Researcher: What surface does the binder cover on this NADP-dependent oxidoreductase domain-containing protein from Chloroflexota?

Modeller: An exposed strand, a neighbouring helix and a patch of hydrophobic side chains bordered by acidic loops. The structures and binding effects we discuss may be plausible, but they are computed rather than measured.

Researcher: The target sequence is MATKVRTVGKEAGTAQITRSFELFQTDHIDLYQIHNMIDSKTHLPTLEPLKAEVKIEMIGVTALVDEAYPEIVEFMKKGCIDTVQIPYNVMDREVAKELLPTAEELGIGVLVMEPLKKGR

The starting minibinder, our first baseline, is GEEEEEEEHLSQRLIFFTRKKNVLFDIELVVEKGRPYIIMRKIKFSEEGEEEEEILEEVTIDVKDAPESELVKQLSPRHQRVLYVMVRIFLRQV

Here is the predicted structure of the unmutated complex.
């Protein structure tokens, strides 16, 4: 099972995360992602205890824009996340120069997002 | 025509970069005609950015054989765990 939190605010995020278990009728989620790094500093403290309790296996983040990459690298170095999902067309570019080696050093998985087909 | 559970070609890609040899592992999880498998490529990656992709090795691995694959064993233990969790997620989508 994989899902994402995409709300703003601690209460809304906690509610969305908690409700994911109810909606999927499960007590375990394999990958929980923070969509486009939205309010990521708020949502990580909510997700981390759930990972420690083994209710979540992996915590991840996604990003469509390269402006998020410095913050993603910061989270990698703090040991907060297990995966990063980014567009393939930026994997071997200048903007990914720090992200990819950092993920390798720390054992963080890089998931390829489908290329943007219609500018969403 | 029918619904299409079938001819569906589902895939998910994982990239594991290793600075030590300027190599990355491009791993594609695929379901084709109801059969799950892994296409794993070891790719030479230039630090200069001039020559971005040279495939050094490519194997197709039945998912059940992945733990025994020598190419999978070249991944760090953490990357191997990420791979197996992603395989589990991917297979549940079938």
């Amino acid at each position: 099972m994989a899902t994402k939190v995409r709300t703003v605010g601690k209460e809304a995020g906690t509610a969305q995360i908690t409700r994911s278990f109810e909606l999927f009728q499960t007590d375990h989620i394999d990958l929980y992602q923070i969509h486009n790094m939205i309010d990521s500093k708020t949502h990580l403290p909510t997700l981390e205890p759930l990972k420690a309790e083994v209710k979540i296996e992996m915590i991840g983040v996604t990003a469509l824009v390269d402006e998020a990459y410095p913050e993603i690298v910061e989270f990698m170095k703090k040991g907060c996340i297990d995966t990063v999902q980014i567009p393939y067309n930026v994997m071997d570019r200048e903007v990914a120069k720090e992200l990819l080696p950092t993920a390798e050093e720390l054992g963080i998985g890089v998931l390829v997002m489908e290329p943007l087909k219609k500018g969403r | 025509g029918e619904e299409e559970e079938e001819e569906e070609h589902l895939s998910q890609r994982l990239i594991f970069f290793t600075r030590k040899k300027n190599v990355l592992f491009d791993i594609e999880l695929v379901v084709e005609k109801g059969r799950p498998y892994i296409i794993m490529r070891k790719i030479k990656f230039s630090e200069e950015g001039e020559e971005e992709e040279e495939i050094l090795e490519e194997v197709t691995i039945d998912v059940k054989d992945a733990p025994e694959s020598e190419l999978v064993k070249q991944l760090s233990p953490r990357h191997q765990r990420v791979l197996y969790v992603m395989v589990r997620i991917f297979l549940r989508q079938v």

The first step combines I15F in the binder's first strand, R19N in the following loop and H79M in its third helix. Would they strengthen its grip?

Modeller: No, the predicted grip weakens. I15 packs against target M91, V110 and V112 and makes a backbone hydrogen bond with V110. F15 touches target Y88 and V112 but lacks that bond. N19 and M79 lose hydrogen bonds to target E104 and I108 respectively, and the pose shifts. Any of these losses could matter.

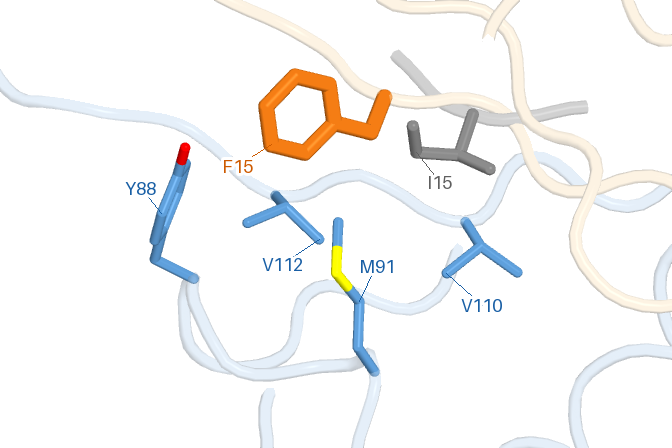
I15F near target Y88, M91, V110 and V112, with the old side chain gray, the new one orange and target residues blue. Dashes in these pictures mark polar contacts in a single prediction; the text counts only contacts that most of the models share.

Researcher: Can R13K in the first strand, F45Y in a loop and R88F in the third helix be regarded as beneficial?

Modeller: No, they are predicted to be detrimental. K13 preserves the backbone pairing with target V112, and position 45 has no stable contact either way. Binder R88 forms salt bridges with target D30 and E57, whereas F88 merely rests against D30. Removing a positive charge beside two carboxylates is the likeliest cost.

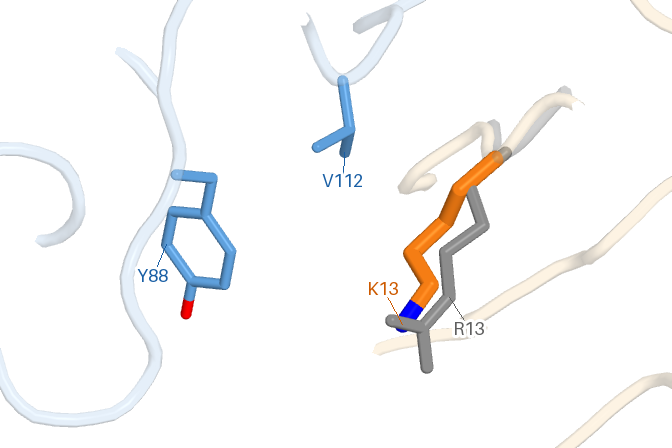
R13K beside target Y88 and V112.

Researcher: Do the loop substitutions F45L, E52Q and E53R make a stronger binder or a weaker one?

Modeller: Neither; it is modelled to bind about equally, so the baseline stays. Binder E53 hydrogen-bonds to target Y88 but sits near the like-charged D92. R53 gives up both the bond and the repulsion, which may cancel out. Positions 45 and 52 hold no lasting contact before or after.

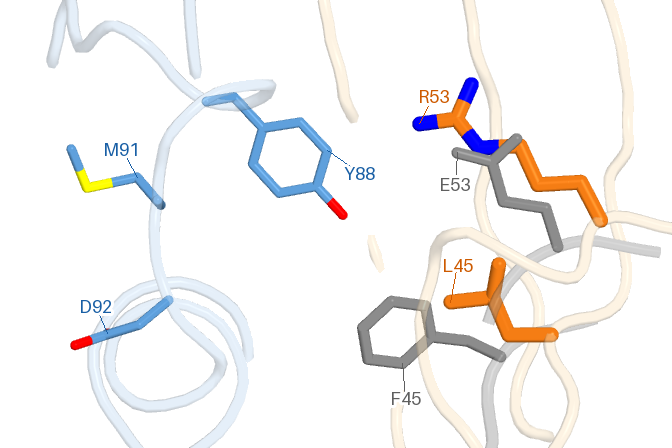
E53R and F45L, with target Y88, M91 and D92.

Researcher: Would V85L and R88H, both in the third helix, tighten the grip?

Modeller: No, predicted binding is far weaker. L85 keeps valine's packing on target E57 and M58 and also reaches D30. The shorter, mostly neutral H88 only grazes D30, so both salt bridges go. That again suggests arginine matters here, although the bulkier leucine may share the blame.

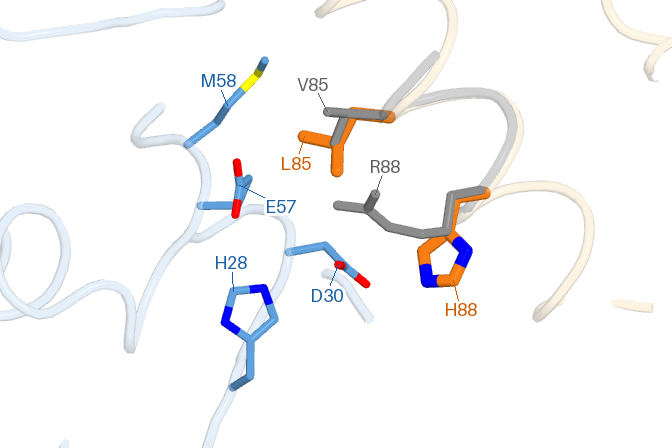
V85L and R88H among target H28, D30, E57 and M58.

Researcher: Is F17Y, in the first strand, beneficial on its own?

Modeller: Yes, the predictions favor it, and it enters the baseline. The ring still lies on target L100 and P101 but leaves E104. Binder R81 gains a hydrogen bond to the backbone of target E57, while binder R19 and E53 lose theirs to E104 and Y88. A hydroxyl may suit this partly polar surface, but the contacts offer no clear explanation.

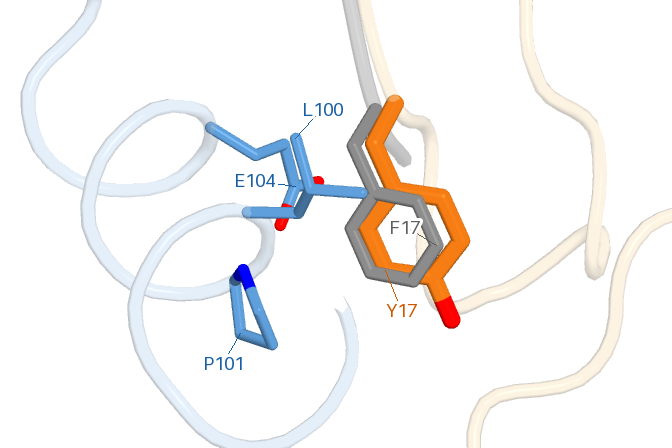
F17Y against target L100, P101 and E104.

Researcher: Which better describes R78V in the third helix: stronger than the baseline, or weaker?

Modeller: Weaker, by prediction. Both side chains touch target G107, but binder V82 loses its packing on target G109. Valine is short and branched close to the backbone, which helices tolerate poorly, so it may unsettle how this one sits.

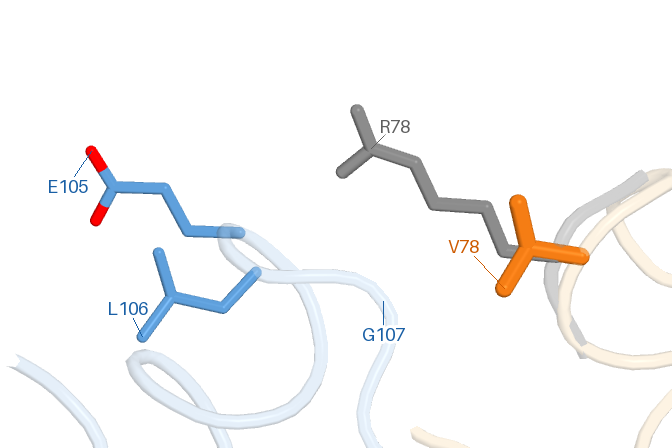
R78V beside target E105, L106 and G107.

Researcher: Would the loop substitution E50I strengthen the hold?

Modeller: No, it is expected to loosen it. Neither the acid nor the hydrophobic isoleucine keeps in touch with the target. Binder Y17 gains packing on target E104, which does not account for the decline.

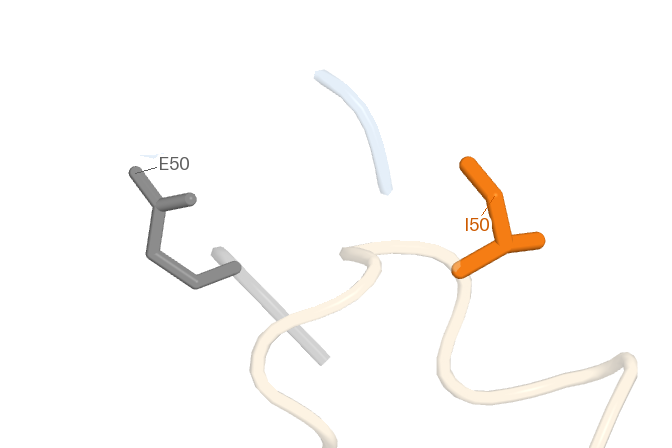
E50I, with the old binder laid onto the new pose and no target residue close enough to draw.

Researcher: Can E50I be considered helpful when paired with E47P in the same loop?

Modeller: No, the pair is inconsequential in the predictions and is not kept. Binder E47 brushes target A96 and P101, whereas P47 packs on K97. I50 remains off the interface, and binder R19 gains a salt bridge with target E104. Proline seems to offset the cost of E50I, perhaps by stiffening the loop.

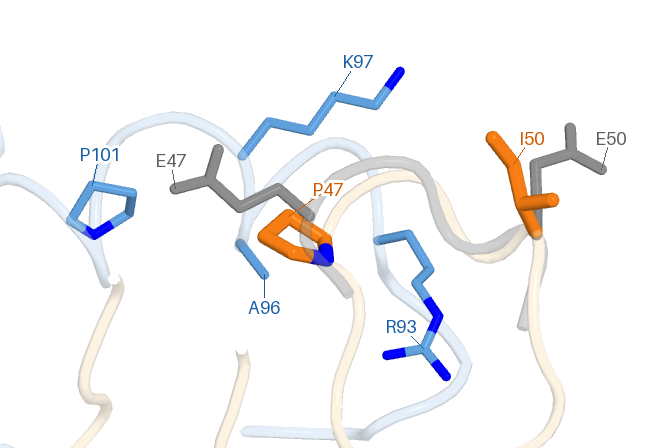
E47P and E50I, with target R93, A96, K97 and P101.

Researcher: Is the R19K variant, changed just past the first strand, stronger or weaker?

Modeller: It is computed to be weaker. R19 only skims target P101 and E104 in this baseline, while K19 makes a backbone hydrogen bond to E104. With the charge retained and a bond added, the contacts leave the loss unexplained.

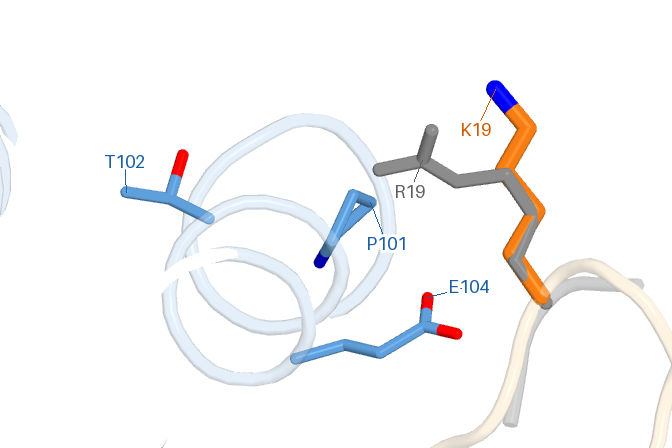
R19K near target P101, T102 and E104.

Researcher: Would I15V in the strand, E50I in the loop and V82I in the helix improve the grip together?

Modeller: No, the modelled grip weakens. V15 retains the backbone bond with target V110 but trades packing on Y88 and V110 for M91. I82 adds target I108 to valine's partners, M58 and G109, and I50 has no steady partner. Binder R78 gains a salt bridge with target D82 but approaches the positive K51. No single cause stands out.

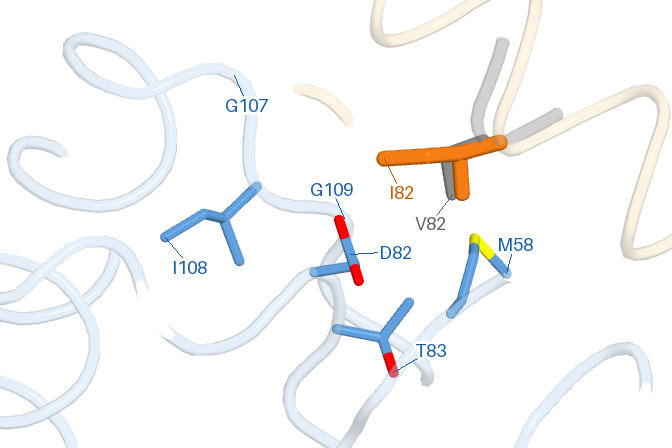
V82I with target M58, D82, T83, G107, I108 and G109.

Researcher: Are E50I and V82I beneficial with position 15 left alone?

Modeller: No, they are predicted to be harmful. I50 now packs on target M91, I82 again adds I108, and binder R78 again pairs with target D82. Binder R81, however, loses its hydrogen bond to the backbone of target E57. Extra hydrophobic contact is apparently not enough.

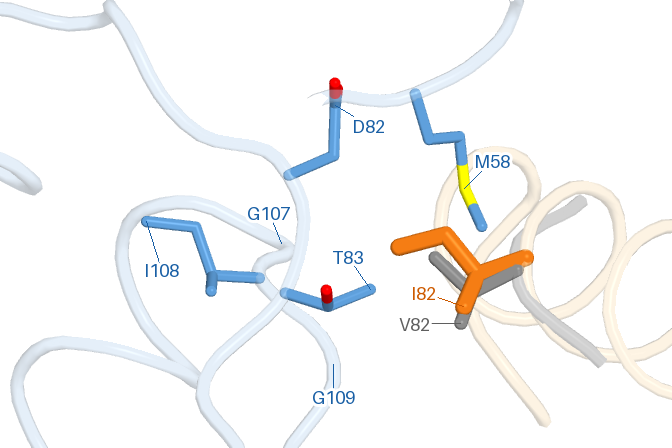
V82I amid target M58, D82, T83 and G107 to G109.

Researcher: Do R13Q in the strand, E53D in the loop and I89F in the helix give a stronger binder or a weaker one?

Modeller: A far weaker one in the predictions, with no reliable placement on the target. In the baseline, binder R13 pairs with target V112, E53 forms a salt bridge with R93, and I89 nestles against A2, D30 and L31. A phenyl ring might crowd that last site, but there are no trustworthy new contacts to test the idea.

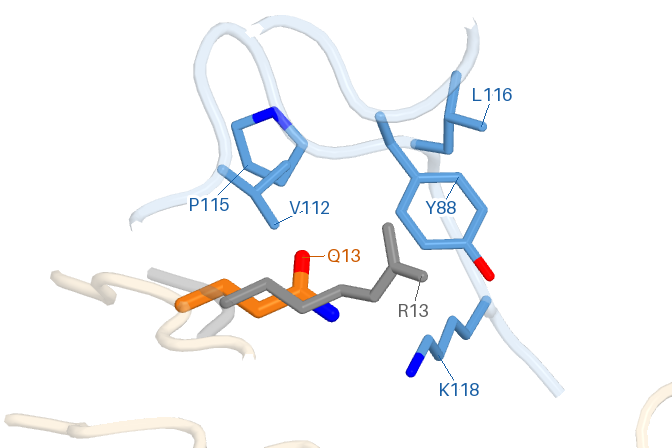
R13Q with target Y88, V112, P115, L116 and K118.

Researcher: Would I15V and V82I strengthen binding alongside the loop substitution F45Y?

Modeller: No, predicted binding weakens. In this baseline F45 packs on target A96 and L100; Y45 leaves that nonpolar patch, perhaps because of its hydroxyl. V15 keeps its backbone bond but packs only on target M91, and I82 again reaches I108. Binder Y17 also slips from target P101 to E104, so several changes could contribute.

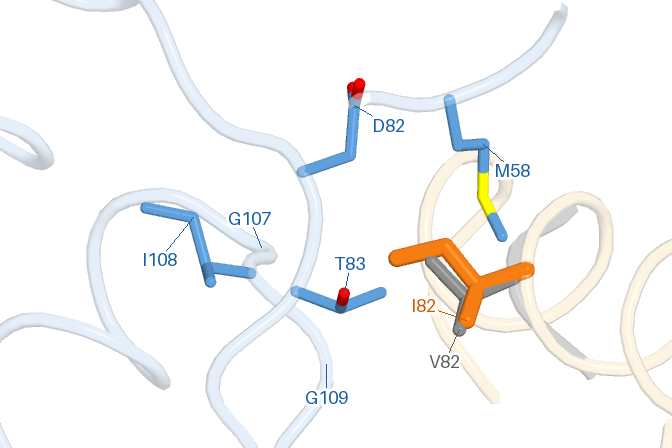
V82I facing target M58, D82, T83, G107, I108 and G109.

Researcher: Can I15V with T18K, both in the first strand, be regarded as beneficial?

Modeller: Yes, the pair is predicted to help, and both join the baseline. V15 keeps its bond and packing with target V110 while releasing Y88 and V112. K18, like threonine, hardly touches target E104, though its positive charge may suit that acid. Binder R19 regains its backbone bond to E104, and binder Q12 loses its bond to V112. Neither substitution can be credited alone.

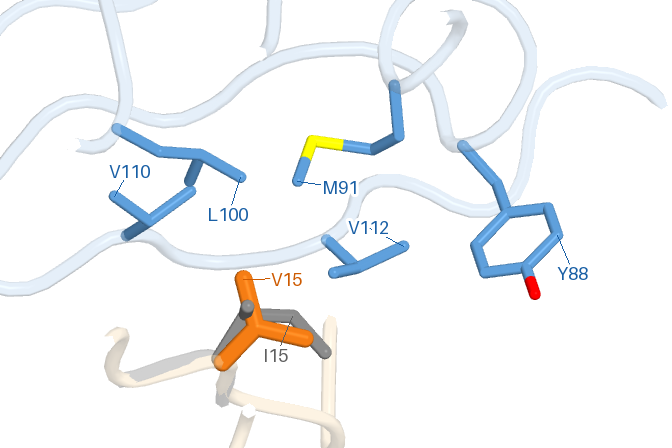
I15V with target Y88, M91, L100, V110 and V112.

Researcher: Which describes L14F in the first strand with E2R and G49E in loops: stronger or weaker?

Modeller: Weaker, as modelled. F14 packs on target L111 just as leucine does, and position 2 stays off the interface. E49 loses glycine's faint touch on target R93, which binder E50 now contacts. Added bulk at 14 or lost flexibility at 49 might be responsible, but the contacts say little.

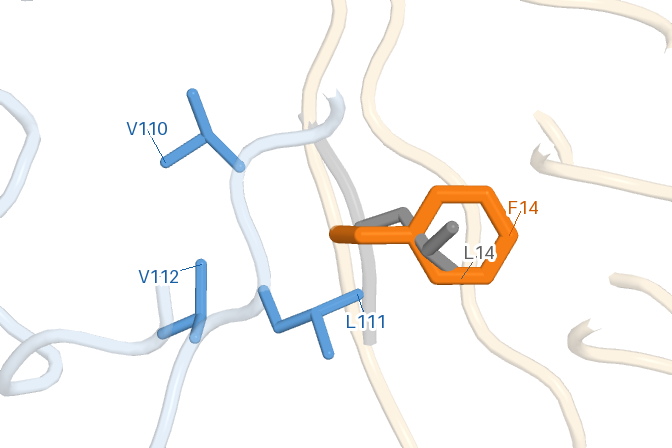
L14F against target V110, L111 and V112.

Researcher: Would I38A, in the third strand, with E50I and V82I strengthen the grip?

Modeller: Yes, predicted binding strengthens, and all three are carried forward. Positions 38 and 50 have no stable target contact before or after. The pose shifts, and I82 packs on target M58 as well as G109, while binder F16 leaves G109. Binder R78 gains a salt bridge with target D82 and hydrogen bonds to the backbones of I81 and G107. Since E50I with V82I fares worse on an earlier baseline, the smaller A38 may let the binder settle differently, or the substitutions at 15 and 18 may matter.

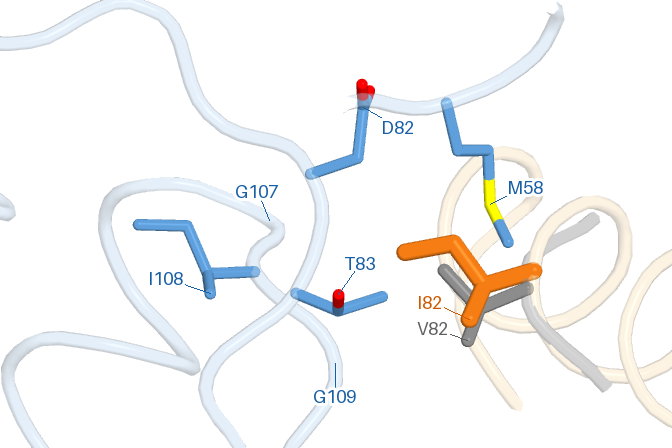
V82I alongside target M58, D82, T83, G107, I108 and G109.

Researcher: Which design is best overall?

Modeller: That last one, carrying I15V, F17Y, T18K, I38A, E50I and V82I. Its interface is modelled with confidence, and it is predicted to bind far better than the start.

Its sequence is GEEEEEEEHLSQRLVFYKRKKNVLFDIELVVEKGRPYAIMRKIKFSEEGIEEEEILEEVTIDVKDAPESELVKQLSPRHQRILYVMVRIFLRQV

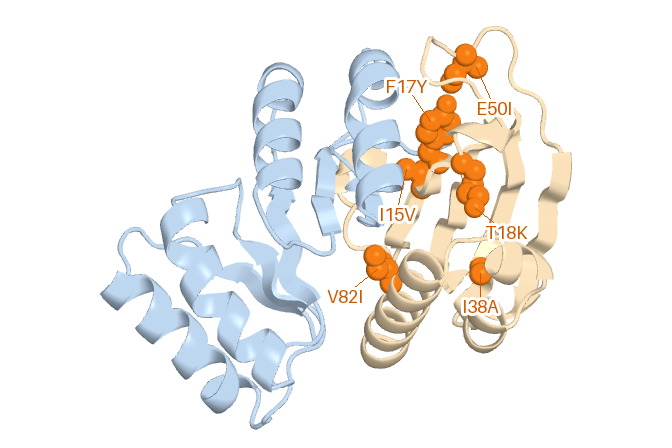
The whole final complex, with the target pale blue, the binder pale orange and side chains that differ from the start as orange spheres.

Researcher: So what does this target want from a binder?

Modeller: The predictions favor a strand whose positions 13 and 15 pair backbones with target V112 and V110, with modest aliphatic side chains at 14 and 15. Tyrosine at 17 and phenylalanine at 45 cover the target helix around L100.

On the binder's helix, they favor hydrophobic side chains at 82, 85, 86 and 89, over target M58, L31, G109 and L111. H79 bonds to the backbone of target I108, and arginines at 78, 81 and 88 meet target D82, E57 and D30.

They discourage replacing R78 with valine or R88 with a neutral residue. Phenylalanine at 14, 15 or 89 also appears only in poorer variants, though always with other substitutions. Extra contacts alone are an unreliable guide: I15V, E50I and V82I each appear in both weaker and stronger predicted binders, so they need judging in combination.